# Nanobody swaps against a Pseudoalteromonas luteoviolacea carrier domain-containing protein

Target sequence: MKDIEQTVLALCQEILNLESVSLQDDFFDIGGDSLSAIKLLSRTDALYGEDALTADALFEDGRLGAVAEFITQNQTATA

Starting nanobody: QVQLVESGGGLVQAGGSLRLSCAASGFTSSDFITAWYRQAPGKEREWVAAITIGRGRTKYADSVKGRFTISRDNAKNTVYLQMNSLKPEDTAVYYCYVFAVNGYWGQGTQVTVSA

Folding the sequences together gives this model.
């Protein structure tokens, strides 16, 4: 959870070119769009597996903490 | 081959409405996003709205919330942007963008809103 949270924050800072982001920020409120969403999904696929984060999930709840929680649940549910 | 055909642009007076269409063909991916972007002369391309192919989740830029509605007709592989209460600041070339295996842009359709 904590490692995934830090990774999601770092990815969003890089992709959106922001100096800081927080878990309470919504991806689309802080400058995210469809292109940046695709970049994020591509990065999470590479790190955590295909469909670890989905477009539907990100669009439904874009808060960065919720994104990290979604990925965490996919990591722990694969067994 | 992926093909995107945009239509519906034109000239309209402020307060008017237009509906843009983006007809897509040649896609084989089930997990993608369709979006509208716009670009005014001398400005960077700006995101407007997007819809997911799966559950049809939507997001809008703050500048268009409440005025624009994105929707999808799965039977026609077509995404629409309904633009109401148009303002001169909405004047731009509107581009359809589809992510499937790769990202694809349409050629753009001009929307001009006169005062």
């Amino acid at each position: 959870m904590k490692d995934i949270e830090q990774t999601v924050l770092a990815l969003c800072q890089e992709i959106l070119n922001l100096e800081s982001v927080s878990l309470q920020d919504d991806f689309f409120d802080i400058g995210g769009d469809s292109l940046s969403a695709i970049k994020l999904l591509s990065r999470t696929d590479a790190l955590y597996g295909e469909d670890a984060l989905t477009a539907d999930a990100l669009f439904e709840d874009g808060r960065l903490g919720a994104v990290a929680e979604f990925i965490t649940q996919n990591q722990t549910a694969t067994a | 081959q992926v093909q995107l055909v945009e239509s519906g642009g034109g000239l309209v007076q402020a307060g008017g409405s237009l509906r843009l269409s983006c007809a897509a063909s040649g896609f084989t991916s089930s997990d993608f996003i369709t979006a509208w972007y716009r670009q005014a002369p001398g400005k960077e391309r700006e995101w407007v709205a997007a819809i997911t192919i799966g559950r049809g989740r939507t997001k809008y830029a703050d500048s268009v919330k409440g005025r624009f509605t994105i929707s999808r007709d799965n039977a026609k592989n077509t995404v629409y942007l309904q633009m109401n209460s148009l303002k001169p600041e909405d004047t731009a070339v509107y581009y359809c963008y589809v992510f499937a295996v790769n990202g694809y842009w349409g050629q753009g359709t001009q929307v001009t809103v006169s005062a």

The site is a mostly helical patch where the target's hydrophobic F28, L35, I38 and F59 lie beside its acidic D33, D56 and E60. The nanobody meets it with all three CDR loops and with framework residues Y37, W47 and W105. Numbering is sequential along each chain and follows no antibody scheme.

All structures and effects on binding here are computed predictions, not measurements. Every swap is in the binder, and each mutant is built on and compared with the baseline, the best design so far.

## 1. I33V and F99Y

In a word, the prediction for I33V with F99Y is worse, and by a lot. In the baseline, CDR1's I33 rests on target A55 and F59, and CDR3's F99 on target I38. The mutant has no reliable pose. A shorter side chain and an added hydroxyl could each disturb these nonpolar contacts.

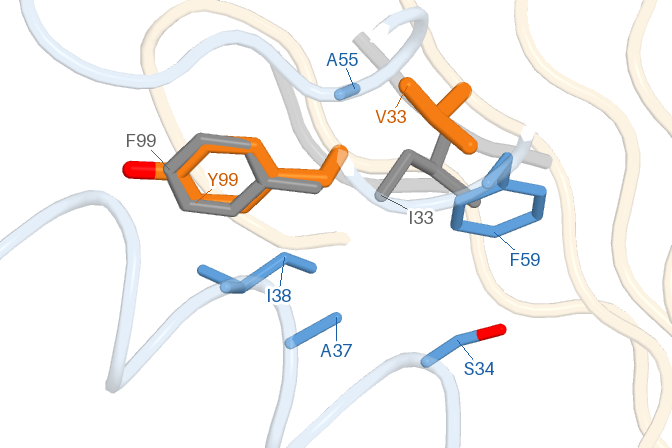
I33V and F99Y overlaid on the baseline pose near target I38, A55 and F59, with old side chains gray, new ones orange and target residues blue. Each close-up shows one of several predicted models, with close polar atoms joined by dashes; some don't hold up in repeat predictions, and the text doesn't count them.

## 2. I33Q and Y97W

The I33Q and Y97W change is predicted to hurt binding badly. Glutamine brings a polar amide to the contact with target A55 and F59, while tryptophan enlarges the CDR3 ring lying on target L35 and I38. Either might be a poor fit, and no dependable pose emerges.

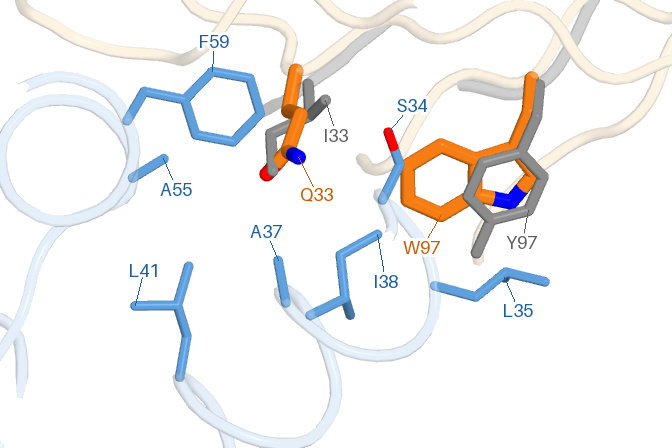
I33Q and Y97W overlaid on the baseline pose near target L35, I38, A55 and F59.

## 3. A50L and Y97L

Computed for A50L with Y97L: much weaker binding, with no trustworthy placement on the target. CDR2's small A50 touches target F59, where leucine may lack room. At 97, leucine stays hydrophobic but gives up the flat ring that covered target L35 and I38.

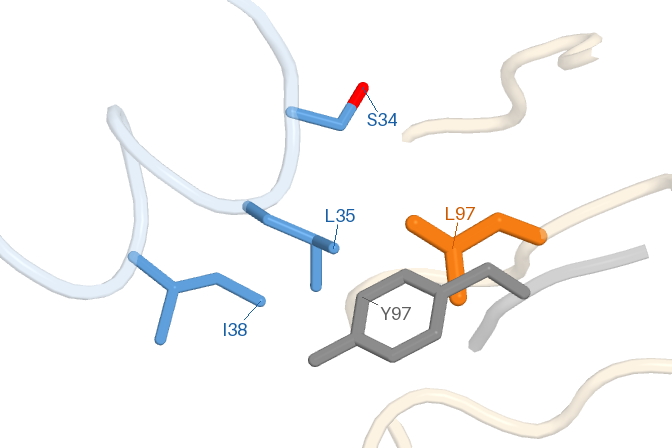
Y97L beside target S34, L35 and I38.

## 4. I33V and R57V

The I33V and R57V mutant is expected to bind on par with the baseline. V33 keeps target F59 and trades A55 for I38. In CDR2, V57 still touches target D56, F59 and E60, but arginine's salt bridge to E60 is gone.

The binder's R55 gains a salt bridge to target D56, which may compensate, and packing against target L35 passes from binder Y37 to F99. Neither swap is kept.

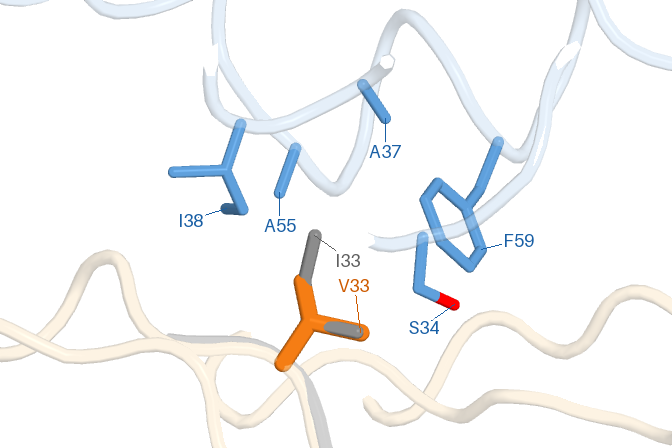
I33V among target S34, A37, I38, A55 and F59.

## 5. A50Y and G56T

The one-word forecast for A50Y with G56T is worse, by a wide margin, and the pose is uncertain. Tyrosine puts a large ring where a methyl group met target F59, so crowding is plausible. CDR2's G56 only grazes target D56, but replacing a glycine could also strain the loop.

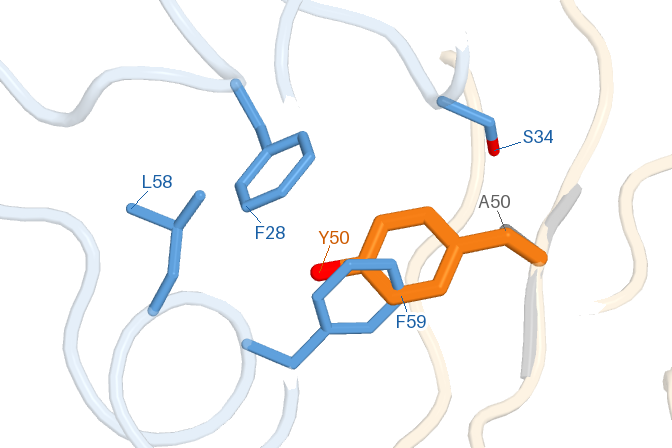
A50Y overlaid on the baseline pose near target F28, S34, L58 and F59.

## 6. D31T and Y97H

The D31T and Y97H change hurts predicted binding and leaves no reliable pose. CDR1's D31 has no stable target contact, so suspicion falls more on position 97. Histidine is smaller and more polar than tyrosine, and probably covers target L35 and I38 less well.

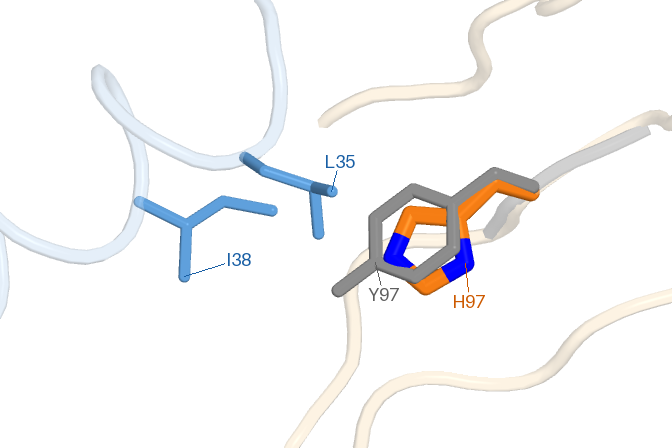
Y97H overlaid on the baseline pose beside target L35 and I38.

## 7. T52S and G54R

Computed for T52S with G54R: far weaker binding, without a settled pose. In CDR2, T52 hydrogen-bonds to target D56 and lies against A55, D56 and F59, whereas G54 just brushes D56. Serine keeps the hydroxyl but drops a methyl group, which may matter for that packing, though the swap is not isolated.

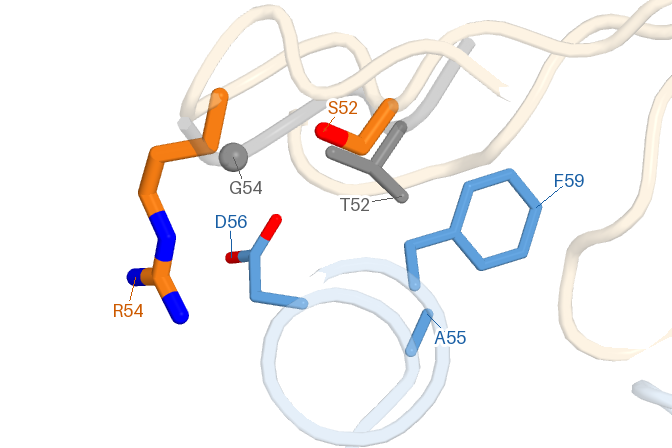
T52S and G54R overlaid on the baseline pose near target A55, D56 and F59.

## 8. F32Y and R57S

The F32Y and R57S mutant is expected to bind more strongly than the baseline. CDR1 position 32 has no lasting target contact with either ring. S57 stays against target F59, loses arginine's packing on D56 and E60, and replaces the E60 salt bridge with a hydrogen bond.

A short polar group may serve well at this acidic edge, but the contacts do not show which swap brings the gain. Both enter the baseline.

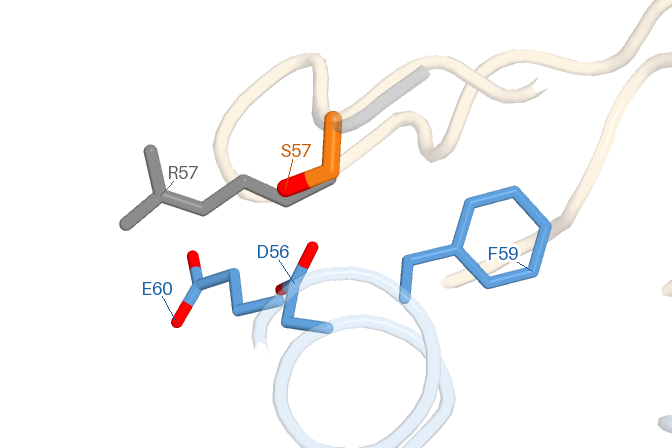
R57S beside target D56, F59 and E60.

## 9. I33V and S57V

Summed up, I33V with S57V is predicted to be much worse, with no dependable pose. The baseline's I33 now touches target I38, A55 and F59, and valine shortens it. V57 lacks the hydroxyl serine offers target E60. Yet the same two valines were neutral in mutant 4, which differs only in having F32, and the contacts do not explain the difference.

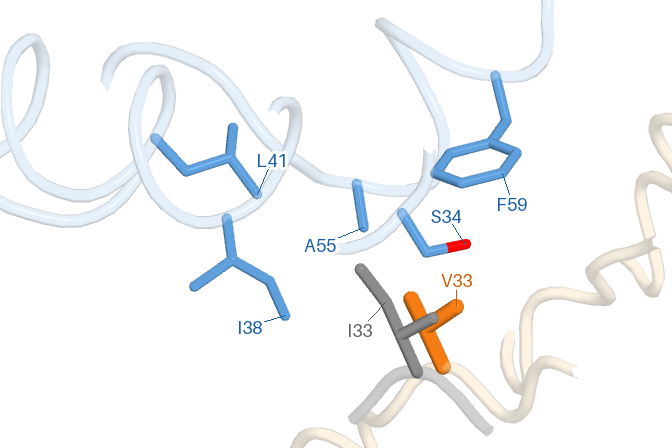
I33V among target S34, I38, L41, A55 and F59.

## 10. A35P and Y97R

The A35P and Y97R change is computed to hurt binding severely, and the complex is poorly defined. The binder's A35, at the end of CDR1, hardly reaches target S34, but proline could distort the backbone there. Arginine at 97 brings a charge to the hydrophobic target L35 and I38, another likely cost.

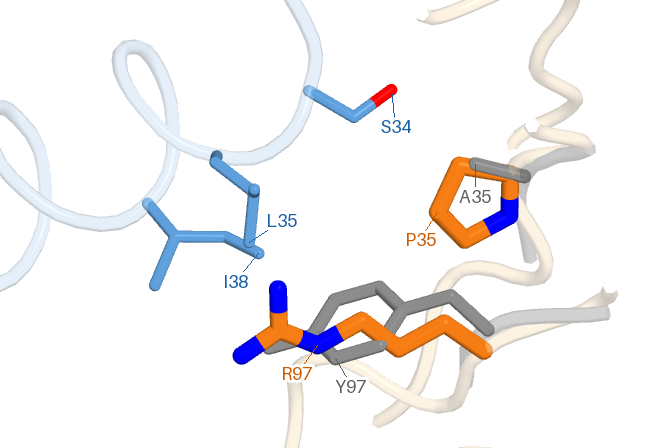
A35P and Y97R overlaid on the baseline pose near target S34, L35 and I38.

## 11. S57I and A100S

Computed for S57I with A100S: essentially unaltered binding. I57 gives up the hydrogen bond to target E60 but packs against D56, F59 and E60, possibly an even trade. CDR3 position 100 makes no consistent target contact before or after. The baseline stays as it is.

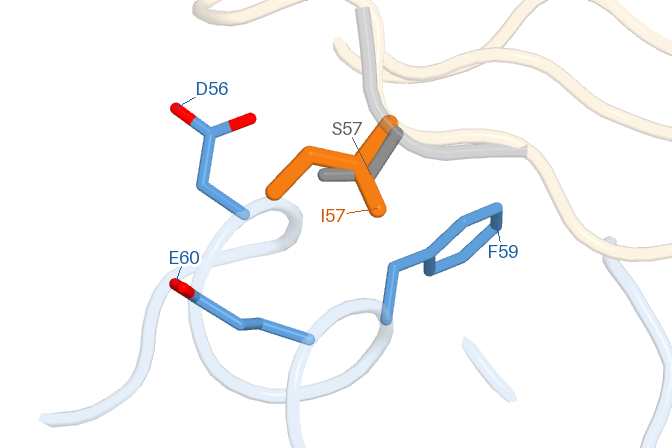
S57I beside target D56, F59 and E60.

## 12. K59M and F99I

The K59M and F99I mutant is expected to bind far more weakly than the baseline, and it finds no convincing pose. CDR2's K59 lies against target F28 and F59. Methionine could supply similar packing but lacks the positive charge, which may matter on this acidic target. Isoleucine also removes the ring that met target I38, so the cause is unresolved.

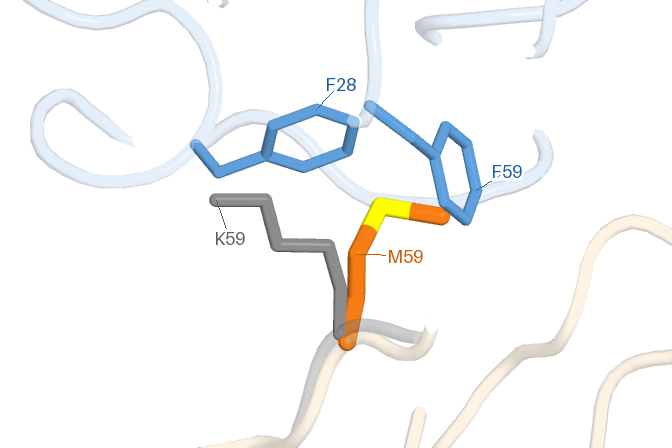
K59M overlaid on the baseline pose beside target F28 and F59.

## 13. I51G and Y97H

For I51G with Y97H, the prediction comes down to worse, greatly so, with no reliable pose. Histidine again replaces the tyrosine on target L35 and I38. CDR2's I51 scarcely meets target F59, but the drop is larger than in mutant 6, so glycine may also loosen the structure supporting the loop.

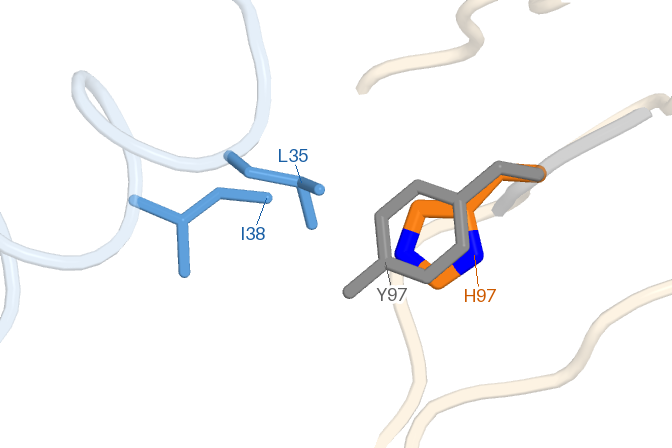
Y97H overlaid on the baseline pose beside target L35 and I38.

## 14. I33V and A50V

The I33V and A50V change is predicted to hurt binding heavily, leaving the pose unresolved. Both binder positions touch target F59, and one side chain shrinks while the other grows. Leucine, tyrosine and now valine at 50 have all accompanied large losses, suggesting a tight space, though each came with a second swap.

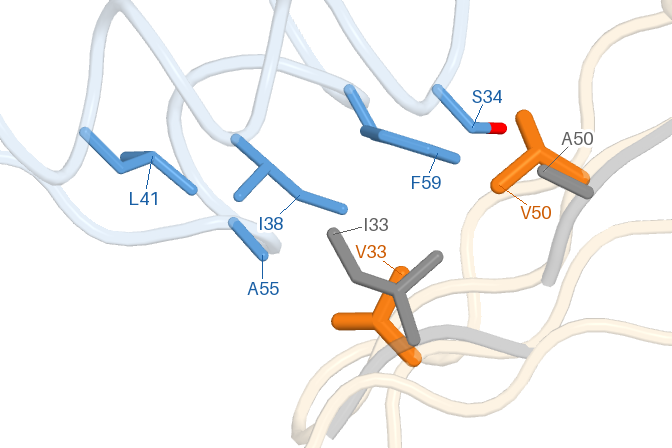
I33V and A50V overlaid on the baseline pose near target I38, A55 and F59.

## 15. I51V and F99M

Computed for I51V with F99M: weaker binding. V51 only skims target F59, as isoleucine did, and M99 keeps phenylalanine's contact with target I38. With the same partners before and after, the contacts do not explain the loss.

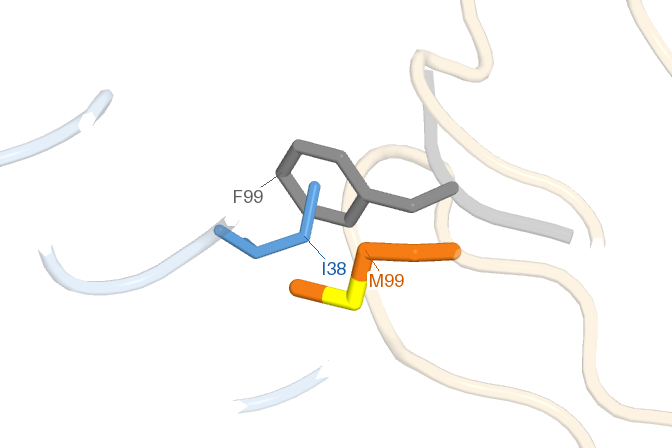
F99M beside target I38.

## 16. R55L and F99I

The R55L and F99I mutant is expected to bind more weakly than the baseline. In CDR2, L55 keeps the packing and backbone hydrogen bond with target D56 but loses the salt bridge that R55 makes to E60 in this baseline.

I99 reaches target S34 and L35 as well as I38, while framework Y37 loses its packing on target S34 and its hydrogen bond to the L35 backbone. The branched side chain may be intruding on Y37's contacts.

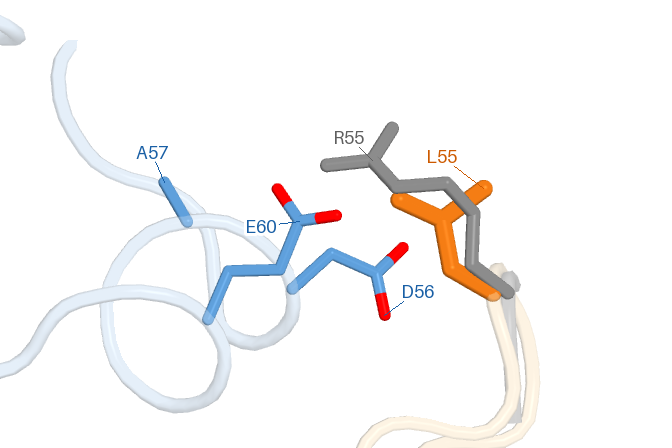
R55L beside target D56, A57 and E60.

## 17. G54Y and R55H

One word covers the prediction for G54Y with R55H: worse. No firm pose emerges. Tyrosine adds bulk where glycine grazed target D56, and the mostly neutral histidine replaces an arginine that touched target D56 and paired with E60. Either the altered loop shape or its reduced positive charge could contribute.

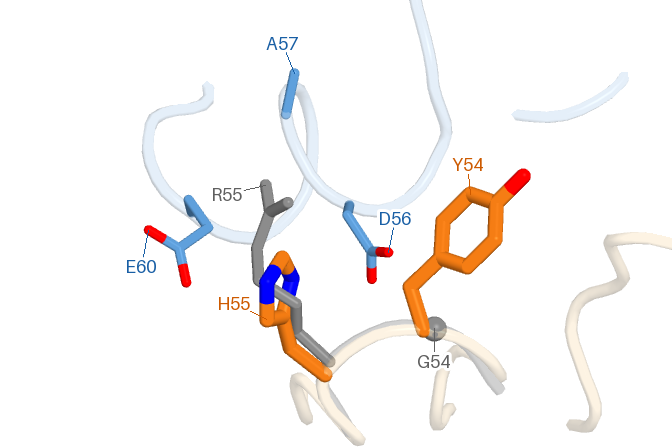
G54Y and R55H overlaid on the baseline pose near target D56, A57 and E60.

## 18. G54R and R55Y

The G54R and R55Y change is predicted to help binding. Y55 packs against target D56 but loses both the backbone hydrogen bond to it and the E60 salt bridge. R54 has no stable target contact, and binder S57 gains packing on target D56.

Unlike mutants 16 and 17, this pair preserves the loop's positive charge, which may suit the acidic surface. It also shows that G54R can be tolerated, pointing toward T52S in mutant 7. Both swaps join the baseline.

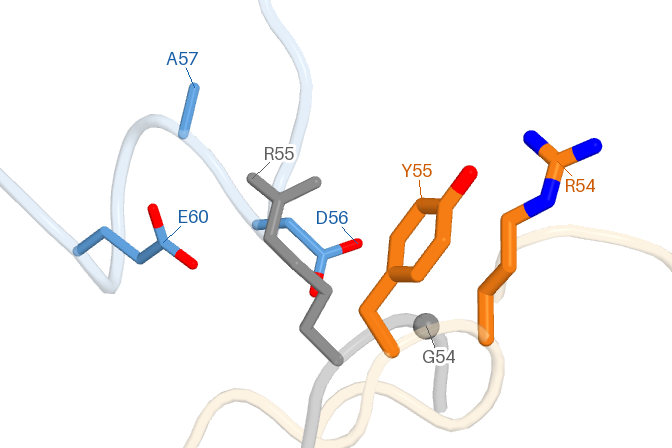
G54R and R55Y near target D56, A57 and E60.

## 19. I33M and F99G

Computed for I33M with F99G: tighter binding. I33 touches only target A55 in this baseline, whereas the longer, flexible M33 meets target S34 and F59. G99 nearly lets go of target I38, and binder Y32 now packs against target I38 and L41 and hydrogen-bonds to D45.

Removing the ring at 99 plausibly makes room for Y32, although methionine's share of the gain cannot be separated. Both swaps are kept.

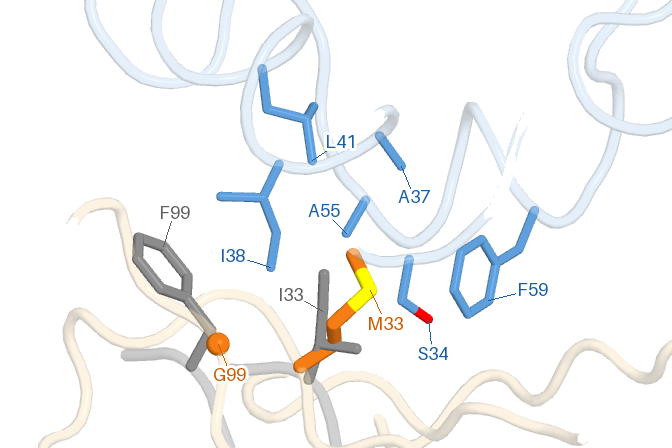
I33M and F99G near target S34, I38, L41, A55 and F59.

## The best design

Mutant 19 is the best overall, carrying F32Y, I33M, G54R, R55Y, R57S and F99G. Its predicted binding is far better than the starting nanobody's, with moderate confidence in the interface. In this complex, binder R54 forms a salt bridge with target D51, and binder S57 hydrogen-bonds to target D56.

Final sequence: QVQLVESGGGLVQAGGSLRLSCAASGFTSSDYMTAWYRQAPGKEREWVAAITIRYGSTKYADSVKGRFTISRDNAKNTVYLQMNSLKPEDTAVYYCYVGAVNGYWGQGTQVTVSA

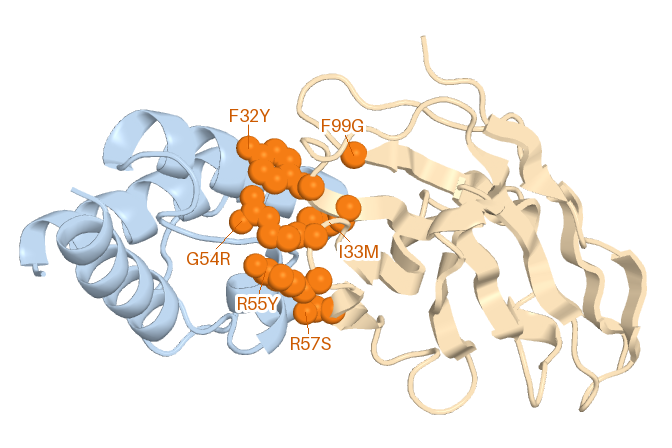
The final complex, with the target pale blue, the binder pale orange and side chains that differ from the start as orange spheres.

## What this target wants

The predictions favor covering two hydrophobic areas. Target L35, I38 and L41 take aromatic side chains from binder Y97, W105 and Y32, with Y32 arriving once M33 and G99 are in place. Target F28 and F59 are covered by binder M33, W47, a small A50, T52 and the long chain of K59. Between them, framework Y37 and W47 hydrogen-bond to target D33 and S34, though neither was varied.

Along the acidic edge, the favored design offers hydroxyls from binder Y32 to target D45 and from T52 and S57 to target D56, plus an arginine at 54 for target D51. Salt bridges to target E60 appear dispensable, and position 57 can also accept isoleucine.

The predictions argue against replacing binder Y97, enlarging A50, trimming T52 or removing K59's charge. At 99, glycine accompanied a gain, while tyrosine, isoleucine and methionine accompanied losses. Every swap came with a partner, so these preferences are inferences that can depend on the neighboring residues.